# Reading the interface of a minibinder and a rhodanese domain

The starting design is a 76-residue helical minibinder that rests three helices against a bacterial rhodanese domain-containing protein, mostly on its loops. All structures and binding effects described here are computed, not measured.

Target sequence: MDVKRYSPEETKALLDSAQGYVYLDVRTVEEFEAGHVPGAKNIPLMERGLLGMAANPHFVDVVQKNFAKDAKLVCGCQRGVRSLKAAQMLLAAGFANVTDMRGGFGGETDHCGCIVAPGWATSGLPVAIDSPPTDHYSSLKSSQAV

Starting design: SEAEAAAIFDDIVSPGFQRRVEARLARMNPAEREAFLRRYAKELLSVLFPTKGPEFERRVDDMVAVLRKKFAAFFQ

On the binder's first helix, D11 meets target R79, V81 and R82, while I12 lies against target M46, M53 and R82. The second and third helices flank the target loop running from L45 to A55. Each variant is made from, and compared with, the best design so far, called the incumbent.

## The first and third helices

Suppose the binder receives D11→T. What happens to binding?

Result: Predicted binding decreases. Binder D11 forms a salt bridge with target R82 and hydrogen-bonds to the backbone of R79 and R82. Threonine lacks the charge, a plausible cause, though the variant has no reliable pose to inspect.

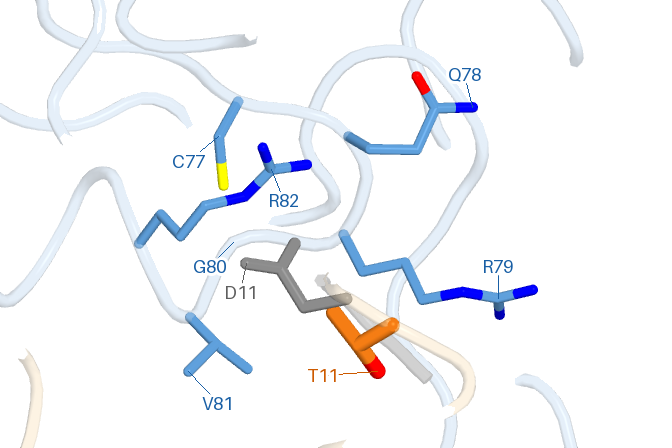
Binder D11→T beside target R79 and R82, with the old side chain gray, the new one orange and target residues blue. Only one of the repeated predictions is pictured each time, with dashes for its possible hydrogen bonds; the text counts only contacts that most of the models share.

Does E43→W improve binding, or is it a liability?

Result: It is a predicted liability. Binder E43 hydrogen-bonds to the backbone of target L51 and G52. Tryptophan cannot accept hydrogen bonds as a carboxylate does, which may matter, but its placement is uncertain.

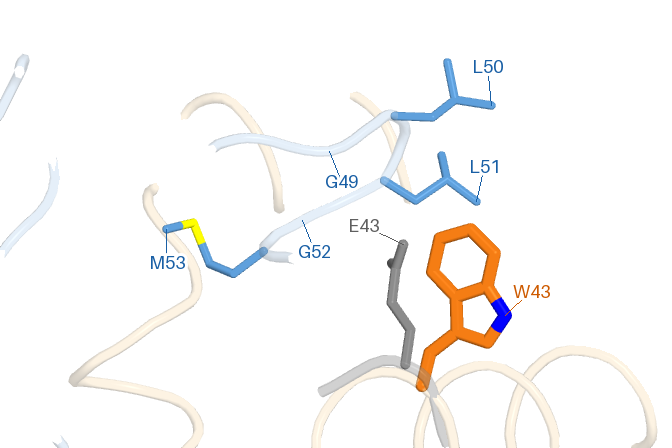
Binder E43→W near target L51, G52 and M53.

Is D11→E/R24→H likely to help or hurt the interaction?

Result: It is expected to hurt. Glutamate keeps the charge but may reach too far for the backbone bonds, while binder R24 only grazes target L50 and L51 beforehand. No dependable pose emerges, and either change could be responsible.

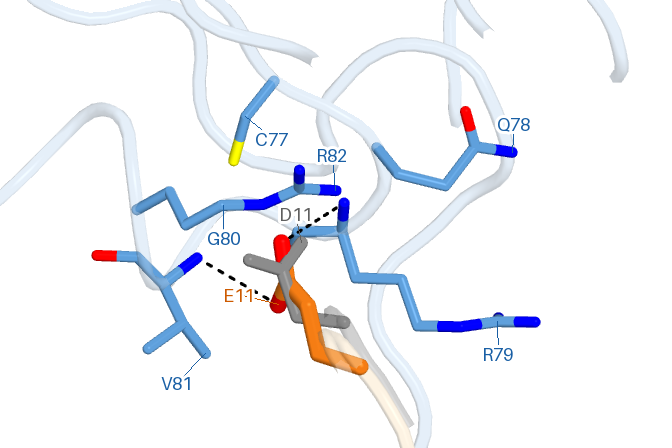
Binder D11→E beside target R79 through R82.

How does the D11→Y variant bind compared with the incumbent?

Result: It is predicted to bind more weakly. Its geometry is unresolved, but a neutral aromatic ring cannot reproduce the salt bridge to target R82.

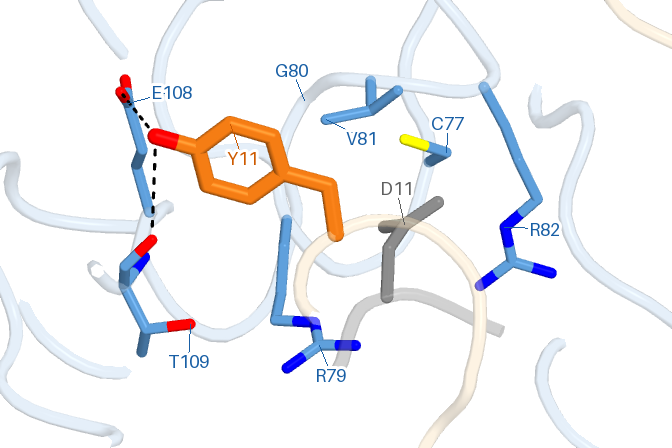
Binder D11→Y near target R79, R82 and T109.

Does R39→P/L48→A weaken or strengthen the association?

Result: It weakens the modelled association, leaving no clear pose. In the incumbent, binder L48 lies against target K85, and binder R39 brushes target L51. Alanine offers less packing surface and proline may disrupt the third helix, but their effects cannot be separated.

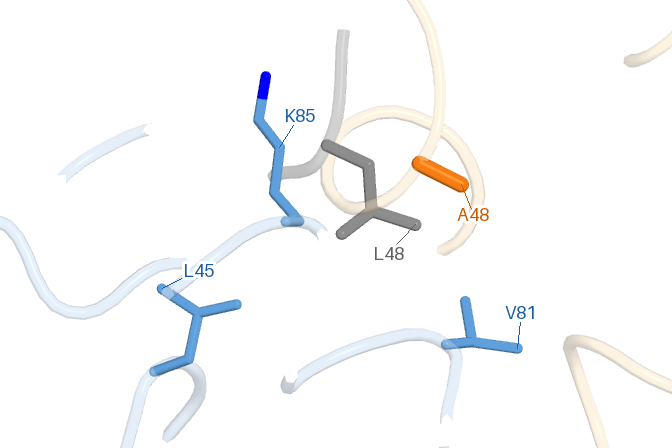
Binder L48→A near target L45, V81 and K85.

What happens to binding with D11→L/R20→W?

Result: Computed binding decreases. Tryptophan removes the binder's positive charge near target R48, while leucine removes the carboxylate facing target R82. The loss may outweigh any relief from repulsion, though neither new residue can be placed reliably.

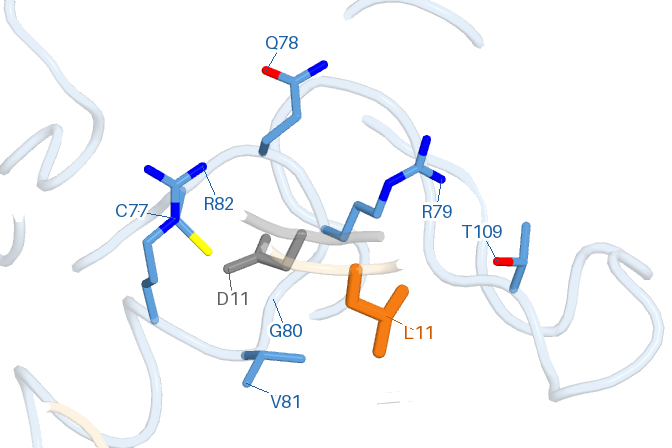
Binder D11→L beside target R79, V81 and R82.

Is R39→I an improvement or a liability?

Result: Neither; predicted binding is about the same, and the change is not kept. Both side chains only skim target L51. Binder R24 gains a hydrogen bond to the target L50 backbone, without evident benefit.

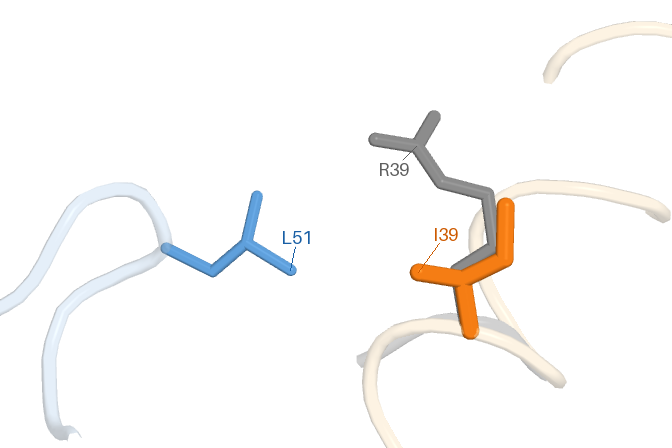
Binder R39→I beside target L51.

Would D11→W be likely to help or hurt?

Result: It hurts predicted binding. There is no trustworthy pose, but the bulky indole presumably cannot replace aspartate's bonds to target R79 and R82.

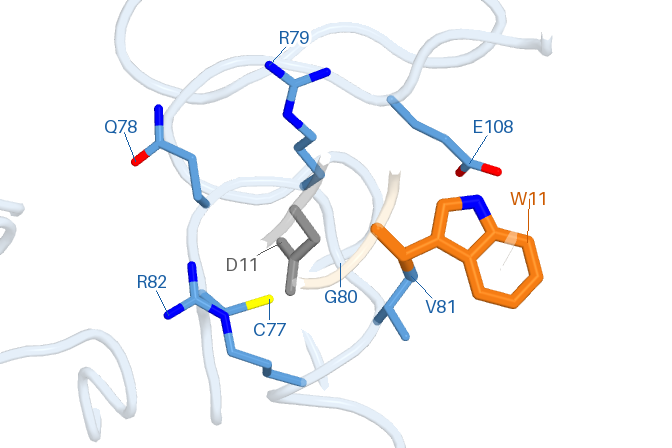
Binder D11→W near target R79, G80 and R82.

## Around target L51 and M53

How does the F17→A variant compare with the incumbent?

Result: It is predicted to bind far more tightly and becomes the incumbent. Binder F17 rests on target G52, whereas alanine makes no lasting contact. Binder R24, however, gains hydrogen bonds to the backbone of target L50 and L51, suggesting that removing the ring lets this loop settle against the second helix.

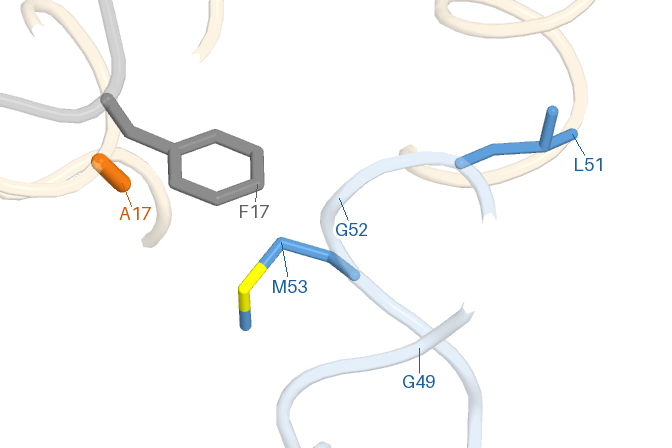
Binder F17→A near target L51, G52 and M53.

Does I8→G/E43→H weaken or strengthen the association?

Result: It greatly weakens the computed association, and the pose becomes uncertain. In the incumbent, binder E43 contacts target L51 and bonds to the M53 backbone, while binder I8 hardly reaches target V81. Histidine may lose that bond, and glycine may loosen the first helix.

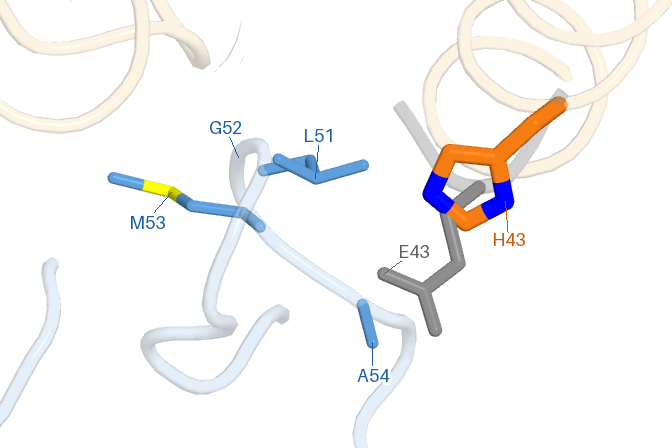
Binder E43→H beside target L51 through A54.

Suppose Y40→F is introduced. What happens to binding?

Result: Predicted binding increases greatly, and the change joins A17 in the incumbent. Tyrosine only grazes target L51, G52 and M53, while phenylalanine packs against L51 and M53. Dropping the hydroxyl probably suits these nonpolar neighbours. Elsewhere, binder S14 gains contact with target E31, while binder R24 and E43 lose hydrogen bonds to the loop.

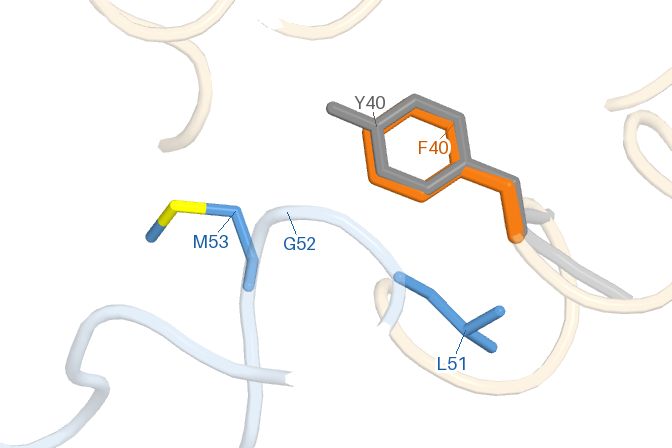
Binder Y40→F beside target L51, G52 and M53.

## Facing target R79 through R82

Does D10→Y/D11→Q improve binding, or is it a liability?

Result: It is a large predicted liability, with no reliable pose. Binder D10 bonds to target R79 through its own backbone, and the D11 side chain now bonds to the backbone of target G80 as well as R79 and R82. Longer, neutral glutamine may fit poorly there, though tyrosine could contribute.

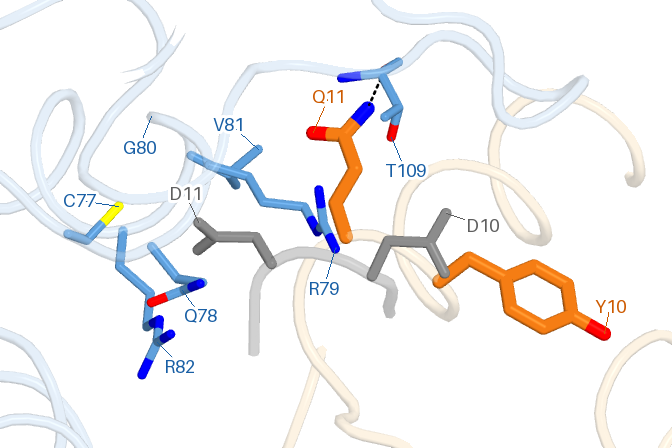
Binder D10→Y/D11→Q near target R79, R82 and T109.

Is D11→F likely to help or hurt the interaction?

Result: It is expected to hurt badly. The ring's placement is uncertain, but phenylalanine has neither a charge for target R82 nor polar side-chain atoms for the neighbouring backbone.

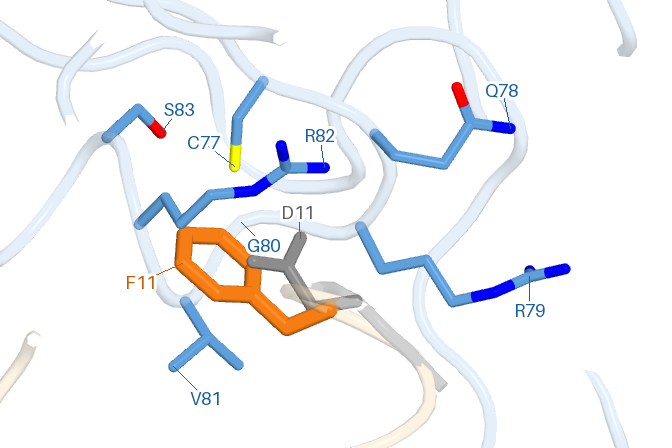
Binder D11→F, overlaid on the incumbent's pose, near target R79 through R82.

How does D11→Y/E43→F bind relative to the incumbent?

Result: Modelled binding is far weaker, with no settled pose. The variant replaces both aspartate's polar network and a glutamate lying against target L51 and A54. D11→Y was unfavorable alone, so it may explain much of the loss.

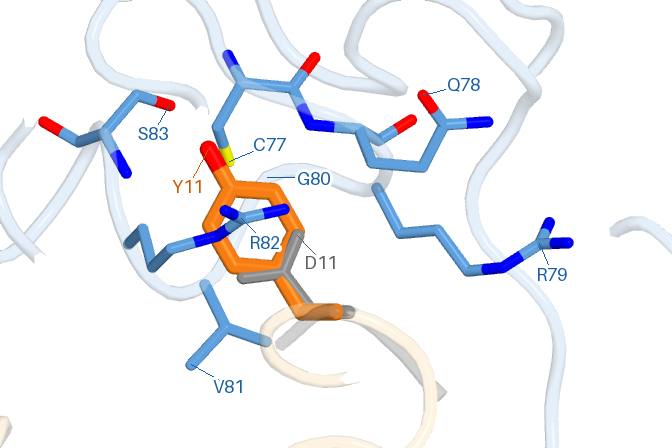
Binder D11→Y, overlaid on the incumbent's pose, near target G80 and R82.

## Across both target patches

Does A3→G/F36→Y weaken or strengthen the association?

Result: It strengthens the predicted association, and both changes are kept. Binder Y36 retains the ring's packing on target L51 and adds a hydrogen bond to its backbone, while binder G3 has less contact with target H111 than alanine had. Binder A17 and R24 also gain packing on target M53 and L51, respectively. The new bond is a plausible contributor, but neither change is tested alone.

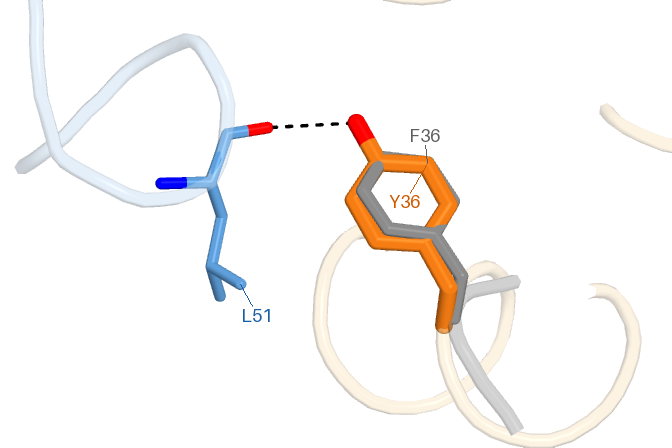
Binder F36→Y beside target L51.

What happens to binding after D11→S?

Result: Computed binding falls sharply. Serine still lies against target R79 and V81 and keeps its own backbone bond to R82, but the salt bridge and side-chain hydrogen bonds vanish. Since even a small polar residue fares poorly, bulk alone seems unable to explain the losses at this position.

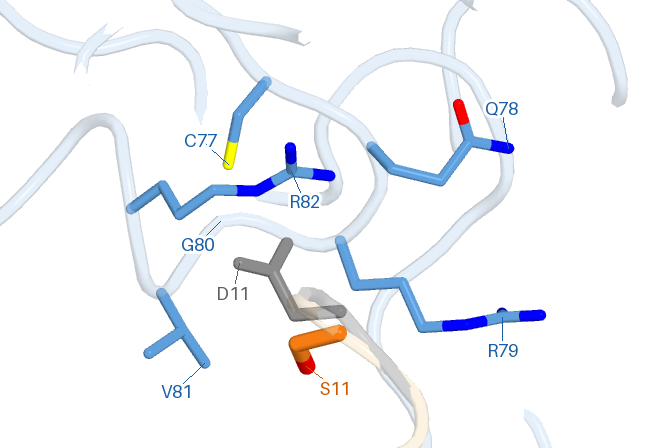
Binder D11→S beside target R79, V81 and R82.

Is R20→E/F40→M an improvement or a liability?

Result: Neither; it is predicted to be roughly neutral, so the incumbent stays. Binder R20 pairs with target E30 but sits near the like charge of target R48, whereas E20 forms a salt bridge with R48. Binder M40 keeps packing on target L51 but not M53. Gains and losses may cancel.

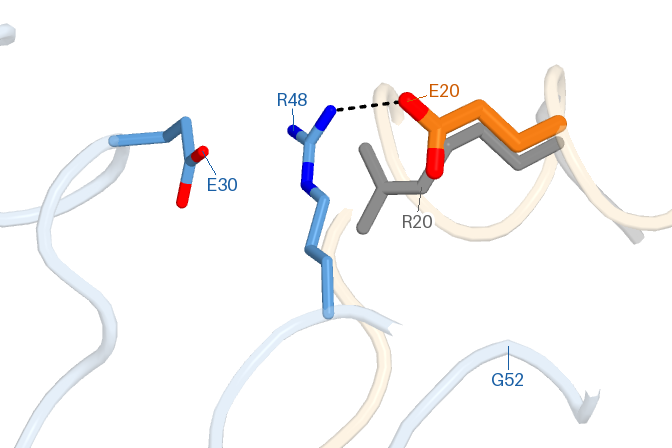
Binder R20→E near target E30 and R48.

Would A17→F/L44→A be likely to help or hurt?

Result: It hurts predicted binding and is not kept. The restored ring touches target R48, G52 and M53, but binder S14, R20 and F40 lose packing on target E31, R48 and L51, respectively. Binder position 44 only skims target M46 and M53 either way. Crowding by the ring would agree with the F17→A outcome, although losing leucine could also destabilize the binder.

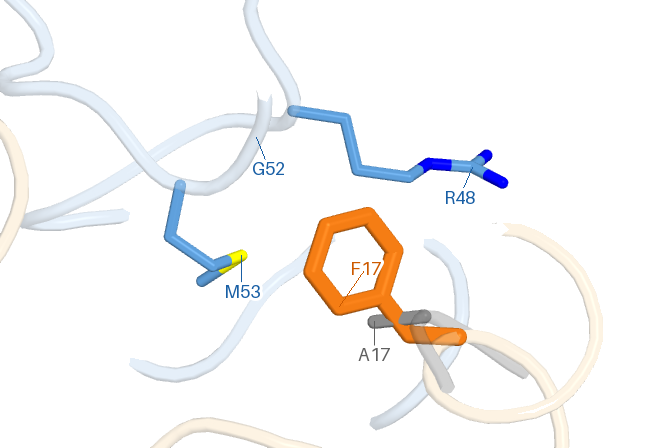
Binder A17→F near target R48, G52 and M53.

## The whole interface

The best design carries A3→G/F17→A/F36→Y/Y40→F and is predicted to bind far better than the start, with a confidently modelled interface.

Final design: SEGEAAAIFDDIVSPGAQRRVEARLARMNPAEREAYLRRFAKELLSVLFPTKGPEFERRVDDMVAVLRKKFAAFFQ

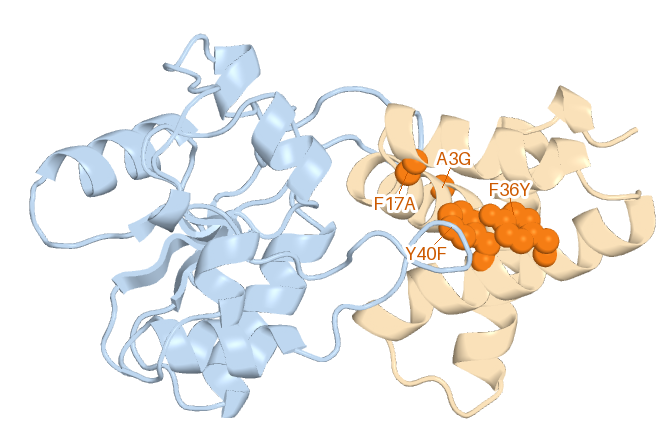
The final complex, with the target pale blue, the binder pale orange and side chains that differ from the start as orange spheres.

The predictions favor aspartate at binder position 11, where it pairs with target R82 and bonds to the backbone of R79, G80 and R82. Every variant replacing it fares worse.

Around target L51 and M53, they favor a small residue at binder position 17 and phenylalanine over tyrosine at 40. Tyrosine appears to suit position 36, where it bonds to the target backbone, though it is tested only alongside G3. Binder R24 and E43 supply further hydrogen bonds to that loop, while I12, V47 and L48 provide nonpolar packing.

The predictions argue against bulk at binder position 17 and aromatic rings at 43. With less certainty, because the evidence comes from paired changes, they also discourage glycine at 8, proline at 39 and trimming the leucines at 44 and 48.